# Designing a nanobody against quinol monooxygenase YgiN

Target, quinol monooxygenase YgiN from Breoghania corrubedonensis: MQTEGVVKELFSIVEVDLKPQYREVYLEAARAMIDAHRADPGLIAQAIHVSPTDPGHCIITIAWRDAHALKAHCDSQSLKTFLKETAPFVARPSIMRTYSIEKEQTLL

Starting nanobody, numbered sequentially along the chain: DVQLQESGGGLVQAGGSLRLSCAASGSIPFGFLTGWWRQAPGKEREFVARISWDGTTSLADSVKGRFTISIDSAENTLALQMNRLKPEDTAVYYCFAATDDLYWGQGTQVTVSS

All structures and binding effects here are computed predictions and should not be taken for laboratory results.

## Step 1. What does Asp54Val do?

Asp54, in the binder's CDR2 loop, hydrogen-bonds to target Thr81.

Prediction: The substitution is expected to hurt, and no reliable binding pose emerges. Valine's side chain cannot hydrogen-bond, which may explain the loss. The starting design remains the parent sequence.

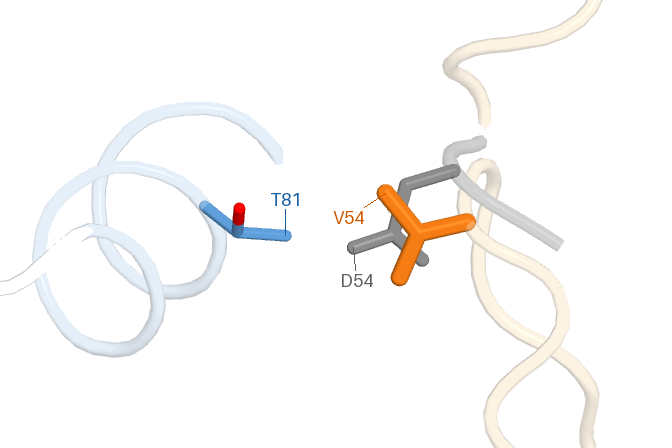
Asp54Val beside target Thr81, with the old side chain gray, the new one orange and target residues blue. These views use one predicted model apiece and draw its polar contacts as dashes; some don't hold up in repeat predictions, and the text doesn't count them.

## Step 2. How does Leu33Arg fare?

Leu33, in the binder's CDR1, packs against target Glu85 and Phe89.

Prediction: Arginine is expected to hurt and is dropped. The complex becomes uncertain. Although arginine could pair with the glutamate, its charge probably suits the surface around Phe89 poorly.

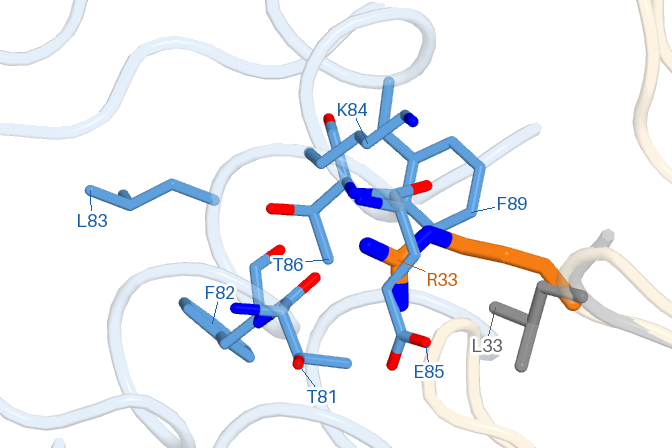
Leu33Arg, overlaid on the parent's pose, near target Glu85 and Phe89.

## Step 3. What follows from Phe32His and Ser58His?

The binder's Phe32 (CDR1) has no consistent target contact, and its Ser58 (CDR2) only grazes target Ala32.

Prediction: The pair is expected to help and becomes the parent sequence. Neither histidine touches the target steadily, though binder Arg50 now packs against target Glu28. The contacts do not clearly explain the gain.

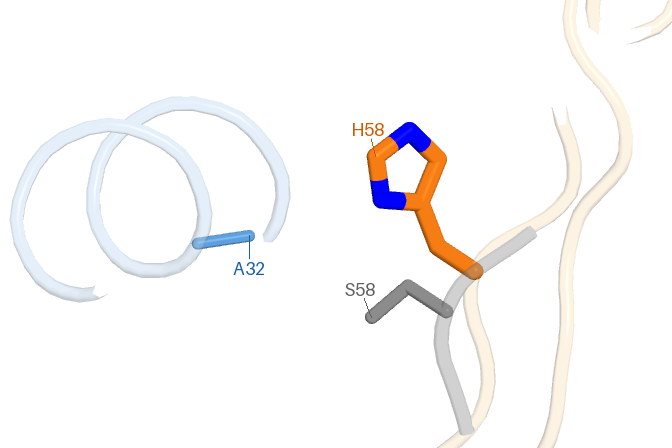
Ser58His near target Ala32.

## Step 4. What happens with Ser52Tyr and Leu102Asn?

Binder Ser52 (CDR2) hydrogen-bonds to target Glu85, while binder Leu102 (CDR3) rests against target Tyr22 and Val25.

Prediction: These substitutions are expected to hurt badly, and both are discarded. No dependable pose remains. Tyrosine may be too bulky for serine's place, or asparagine too polar for leucine's hydrophobic neighbors.

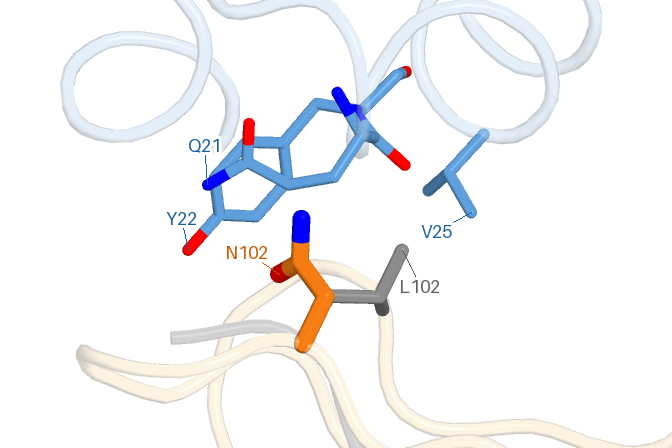
Leu102Asn, overlaid on the parent's pose, with target Gln21, Tyr22 and Val25.

## Step 5. What is the effect of Leu33Tyr?

The binder's Leu33 still lies against target Glu85 and Phe89.

Prediction: Tyrosine is expected to help, and it enters the parent sequence. It keeps the same partners, while binder Arg50 stops packing on target Ala29. The flat, uncharged ring plausibly fits this patch better than leucine does.

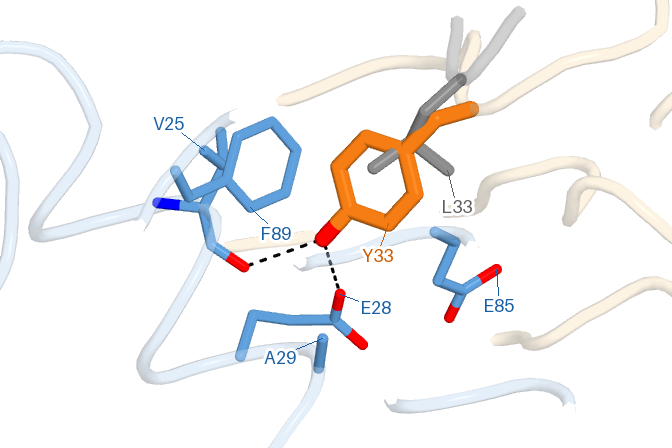
Leu33Tyr among target Val25, Glu28, Ala29, Glu85 and Phe89.

## Step 6. How do Ser52Asn and Leu102Ile compare with the parent?

Binder Ser52 hydrogen-bonds to target Glu85. Binder Leu102 packs on target Tyr22 and Val25, and also has a backbone hydrogen bond with Tyr22.

Prediction: Together they are expected to help, so both are carried forward. Asn52 packs on Glu85, and Ile102 covers target Gln21, Tyr22 and Val25, though the old hydrogen bonds are gone. Elsewhere, binder His58 packs on target Ala32, binder Phe96 on target Val25, and binder Asp101 hydrogen-bonds to target Gln21. Broader packing may account for the gain. Unlike step 4, this pair keeps position 52 compact and position 102 hydrophobic.

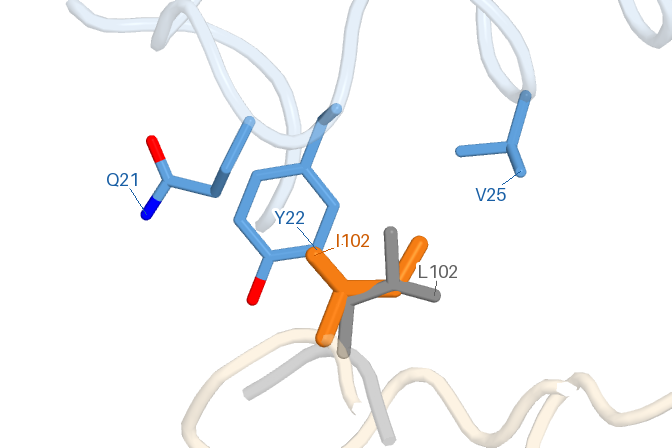
Leu102Ile beside target Gln21, Tyr22 and Val25.

## Step 7. What do Asp100Glu and Asp101Phe do?

In the binder's CDR3, Asp100 brushes target Tyr22 and Asp101 hydrogen-bonds to target Gln21.

Prediction: This combination is expected to hurt, leaving the parent sequence as it is. Both new residues make backbone hydrogen bonds with Tyr22, but the Gln21 bond disappears. A large hydrophobic ring may suit this polar spot poorly, though Glu100 could also contribute.

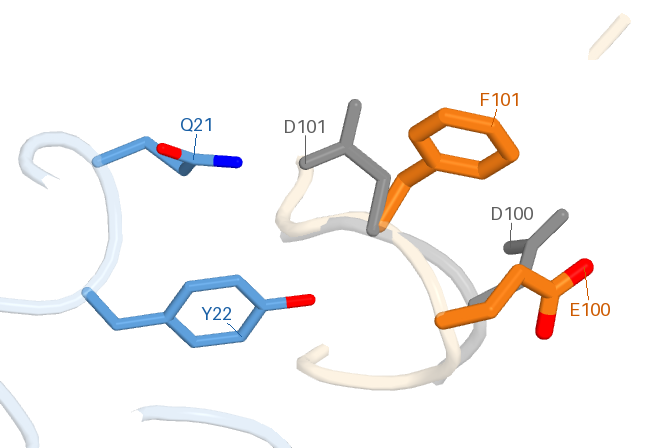
Asp100Glu and Asp101Phe near target Gln21 and Tyr22.

## Step 8. What comes of Tyr33Arg and Trp53Lys?

Binder Tyr33 packs on target Glu85 and Phe89. Binder Trp53 (CDR2) lies against target Lys84 and Glu85, with a backbone hydrogen bond to the latter.

Prediction: The two are expected to hurt severely and are not kept. The pose cannot be trusted. Arginine at 33 already fares poorly alone in step 2, and the new lysine may be repelled by target Lys84.

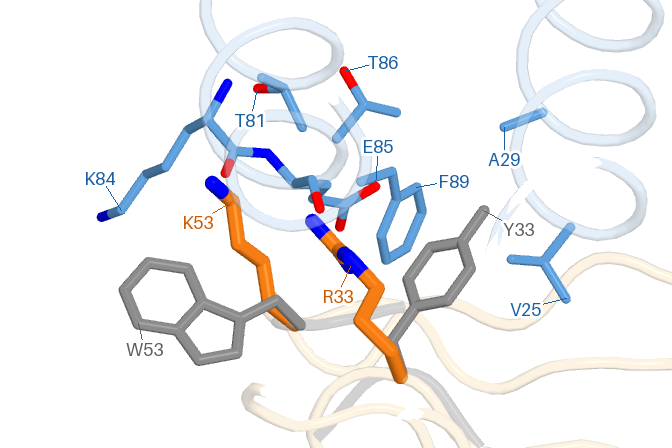
Tyr33Arg and Trp53Lys, overlaid on the parent's pose, near target Lys84, Glu85 and Phe89.

## Step 9. How do Tyr33Val and Arg50His fare?

Binder Tyr33 contacts target Glu85 and Phe89. Binder Arg50 (CDR2) packs on target Glu28 and forms a salt bridge with it.

Prediction: The changes are expected to hurt greatly, so the parent sequence stands. No convincing complex forms. Valine may be too short to fill the site, and histidine, shorter than arginine and mostly neutral, is unlikely to sustain the salt bridge.

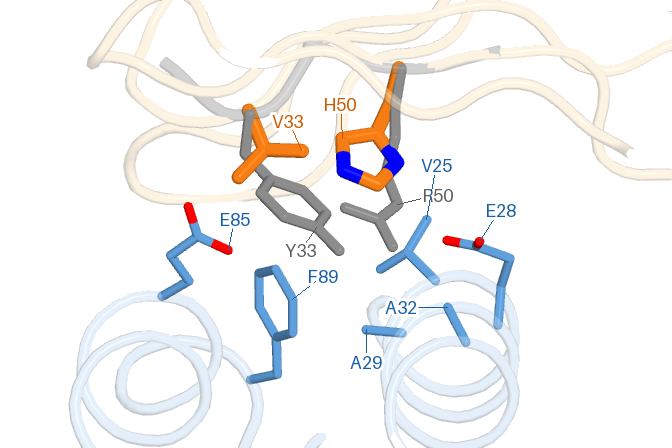
Tyr33Val and Arg50His, overlaid on the parent's pose, near target Glu28, Glu85 and Phe89.

## Step 10. What happens with Tyr33Trp and Thr99Ile?

Binder Tyr33 sits against target Glu85 and Phe89, while binder Thr99 (CDR3) hardly reaches target Tyr22.

Prediction: Both are set aside, as the pair is expected to hurt considerably. The binder has no reliable placement. Tryptophan may overfill tyrosine's space, or isoleucine may disturb CDR3.

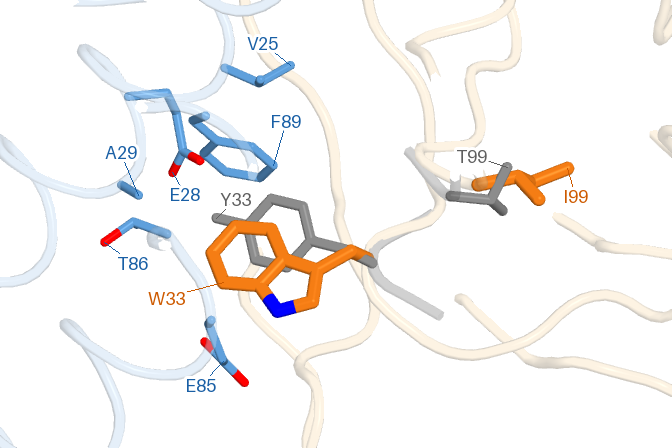
Tyr33Trp and Thr99Ile, overlaid on the parent's pose, with target residues including Val25, Glu85 and Phe89.

## Step 11. What is the effect of Thr34Ser, Trp53Met and Thr99Gly?

Binder Thr34 (CDR1) has no lasting target contact, and binder Thr99 grazes target Tyr22. Binder Trp53 packs on target Lys84 and Glu85 and has a backbone hydrogen bond with Glu85.

Prediction: The trio is expected to help, giving a new parent sequence. Ser34 still makes no steady contact, and Met53 preserves tryptophan's interactions. Gly99 gains a backbone hydrogen bond with Tyr22, as does binder Asp101, which gives up its bond to target Gln21. That bond therefore seems dispensable. Glycine's flexibility may let the loop settle against Tyr22, but no substitution can be credited alone.

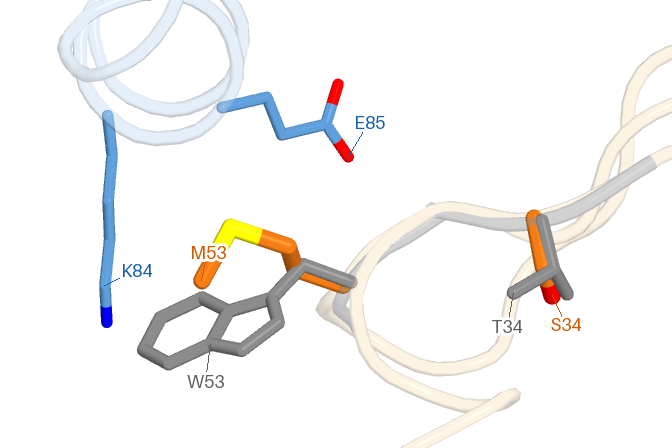
Trp53Met and Thr34Ser, shown with target Lys84 and Glu85.

## Step 12. What follows from Asn52Arg and Phe96Trp?

Binder Asn52 packs on target Glu85, and binder Phe96 (CDR3) on target Val25.

Prediction: These substitutions are expected to hurt badly and go no further. The pose is uncertain. Both enlarge side chains already touching the target, so crowding is a plausible cause, despite arginine's attraction to glutamate.

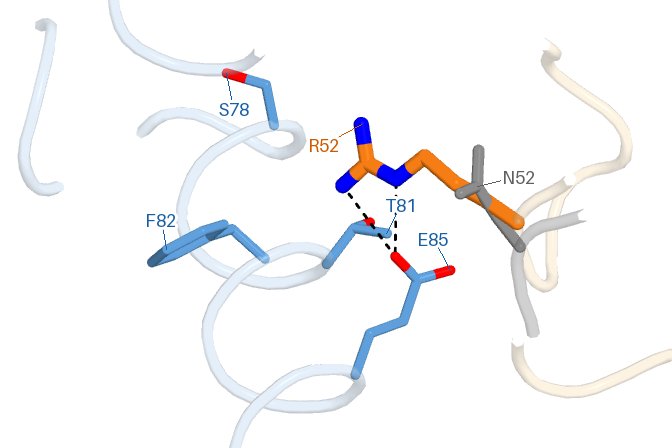
Asn52Arg near target Ser78, Thr81, Phe82 and Glu85.

## Step 13. How do Tyr33Ile and Met53Leu compare with the parent?

Binder Tyr33 touches target Glu85 and Phe89. Binder Met53 packs on target Lys84 and Glu85, with a backbone hydrogen bond to Glu85.

Prediction: The pair is expected to make little difference, and the parent sequence is retained. Both new residues keep these contacts. Binder His32 now hydrogen-bonds to the backbone of target Glu85 and packs on Glu85 and Pro88, while binder Trp37 and Ile102 lose their packing on target Val25. Gains and losses may cancel, and position 33 apparently need not be aromatic.

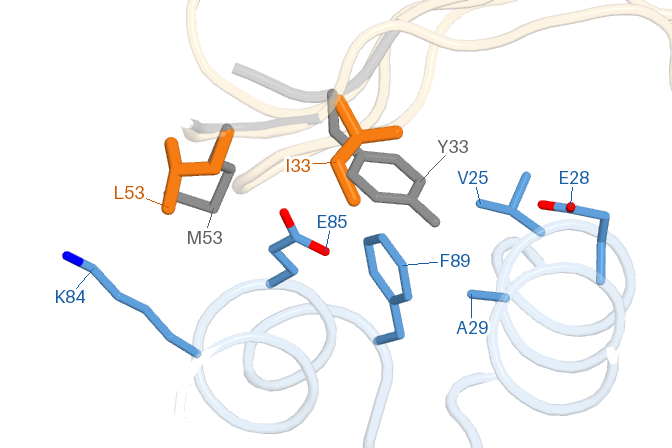
Tyr33Ile and Met53Leu near target Val25, Lys84, Glu85 and Phe89.

## Step 14. What do Arg50Asn and His58Ser do?

Binder Arg50 packs on and forms a salt bridge with target Glu28. Binder His58 rests on target Ala32.

Prediction: This pair is expected to hurt greatly and is dropped. Both shorter side chains only graze their partners. Binder Gly99 and Asp101 lose their backbone bonds with target Tyr22, although Asp101 makes another hydrogen bond to it. Binder Tyr33 gains packing on target Ala29, and binder Asp54 no longer sits close to the like charge of target Glu85. The lost salt bridge and packing probably outweigh these gains.

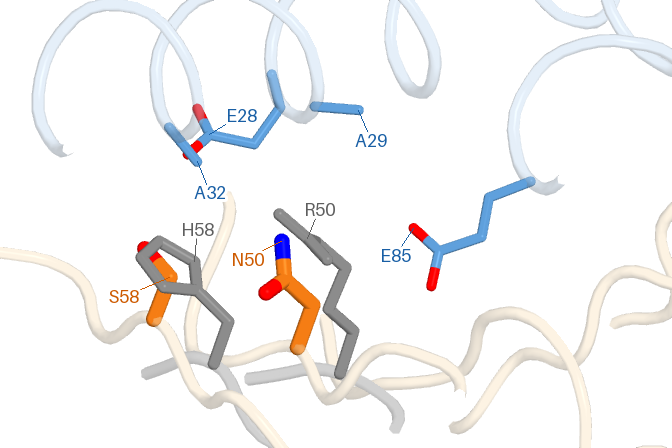
Arg50Asn and His58Ser with target Glu28, Ala29, Ala32 and Glu85.

## Step 15. What comes of Arg50Tyr and Ala98Pro?

Binder Arg50 pairs with target Glu28, and binder Ala98 (CDR3) packs on target Phe89.

Prediction: The substitutions are expected to hurt severely, and neither is adopted. No credible pose is found. Tyrosine cannot supply arginine's positive charge, and proline may force the loop into an unsuitable shape.

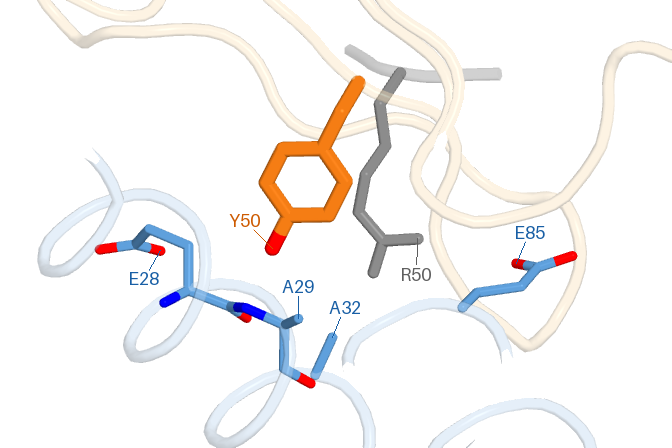
Arg50Tyr near target Glu28, Ala29, Ala32 and Glu85.

## Step 16. What happens with Phe96Trp and Asp100Leu?

Binder Phe96 packs on target Val25, while binder Asp100 lightly touches target Tyr22.

Prediction: The parent sequence stays, since these changes are expected to hurt badly. The complex is unreliable. Trp96 is shared with step 12, suggesting too little room beside Val25, though it is never tested alone.

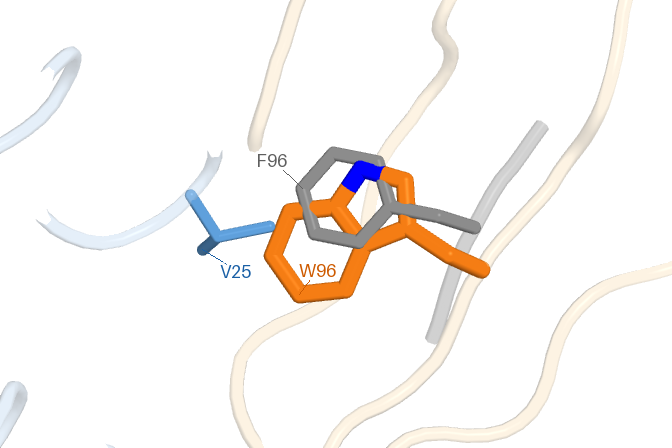
Phe96Trp beside target Val25.

## Step 17. How do Arg50His and Asp100Phe fare?

Binder Arg50 packs on target Glu28 and makes a salt bridge with it. Binder Asp100 skims target Tyr22.

Prediction: The combination is expected to hurt and is not kept. His50 only brushes target Glu28, Ala29 and Ala32, and binder Trp37 loses its packing on target Val25. Phe100 makes a backbone hydrogen bond with Tyr22, binder His32 engages target Glu85, binder Tyr33 packs on Ala29, and binder Asp54 is no longer near Glu85. These gains seem unable to make up for the missing salt bridge.

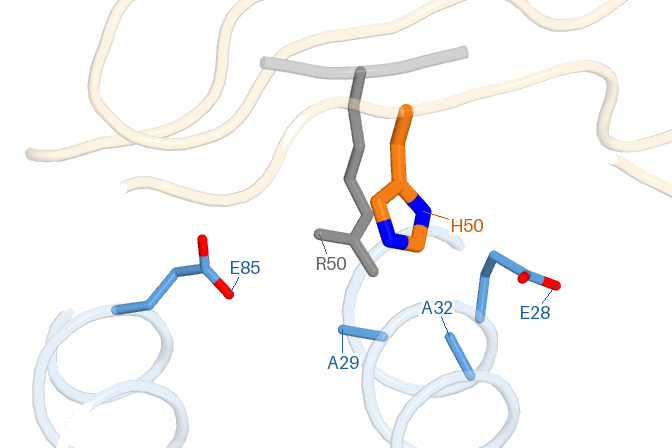
Arg50His with target Glu28, Ala29, Ala32 and Glu85.

## Step 18. What is the effect of Met53Ser and Thr56Ile?

Binder Met53 packs on target Lys84 and Glu85, with a backbone hydrogen bond to Glu85. Binder Thr56 (CDR2) has no regular target contact.

Prediction: The pair is expected to help, and both are kept. Ser53 only grazes Lys84, and Ile56 just reaches target Thr81. Binder His32, however, hydrogen-bonds to the backbone of Glu85 and packs on target Glu85 and Pro88, while binder Asp54 escapes the repulsion of Glu85. The benefit may come from this rearrangement of the neighbors.

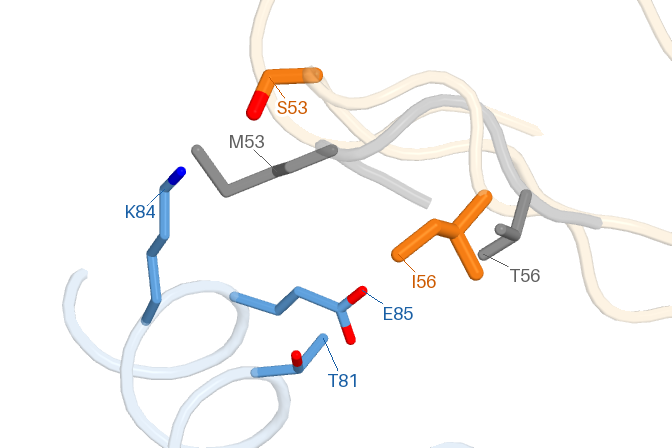
Met53Ser and Thr56Ile near target Thr81, Lys84 and Glu85.

## The best design

Step 18 gives the best design, with a confidently modelled interface and much better predicted binding than the start. It carries Phe32His, Leu33Tyr, Thr34Ser, Ser52Asn, Trp53Ser, Thr56Ile, Ser58His, Thr99Gly and Leu102Ile.

Final nanobody: DVQLQESGGGLVQAGGSLRLSCAASGSIPFGHYSGWWRQAPGKEREFVARINSDGITHLADSVKGRFTISIDSAENTLALQMNRLKPEDTAVYYCFAAGDDIYWGQGTQVTVSS

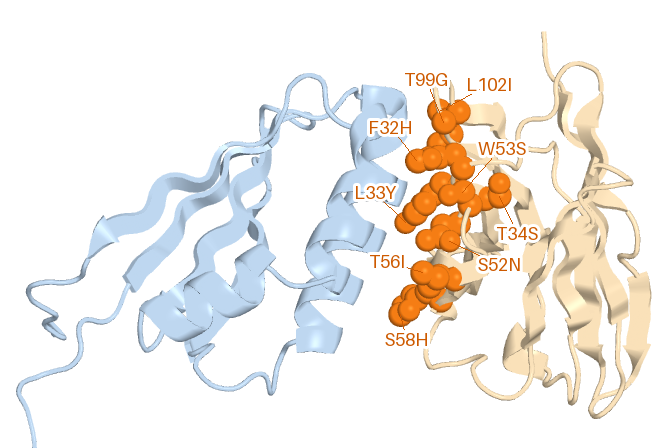
The whole final complex, with the target pale blue, the binder pale orange and side chains that differ from the start as orange spheres.

## What this target wants from a binder

The predictions favor a long, positive side chain facing the target's helical, acidic surface. Binder Arg50 ends with salt bridges to target Glu28 and Glu85, and every design replacing it fares worse. Binder Asp54 supplies the opposite charge for target Lys84, while binder His32 and Asn52 offer compact polar partners for Glu85.

Nearby, they favor well-sized hydrophobic packing. Binder Tyr33 and Ala98 meet target Phe89, and binder Phe96, Ile102, Trp37 and Trp104 surround target Val25. Binder Phe47 and His58 rest on target Glu28 and Ala32, respectively. The backbone of binder residues 99 to 101 hydrogen-bonds to target Tyr22, probably aided by Gly99. Binder position 53 can be small.

In the binder, the predictions argue against arginine at 33, valine at 54 and any loss of Arg50. With less certainty, because these changes come in pairs, they also disfavor valine or tryptophan at 33, bulk at 52, lysine at 53, tryptophan at 96 and a polar residue at 102.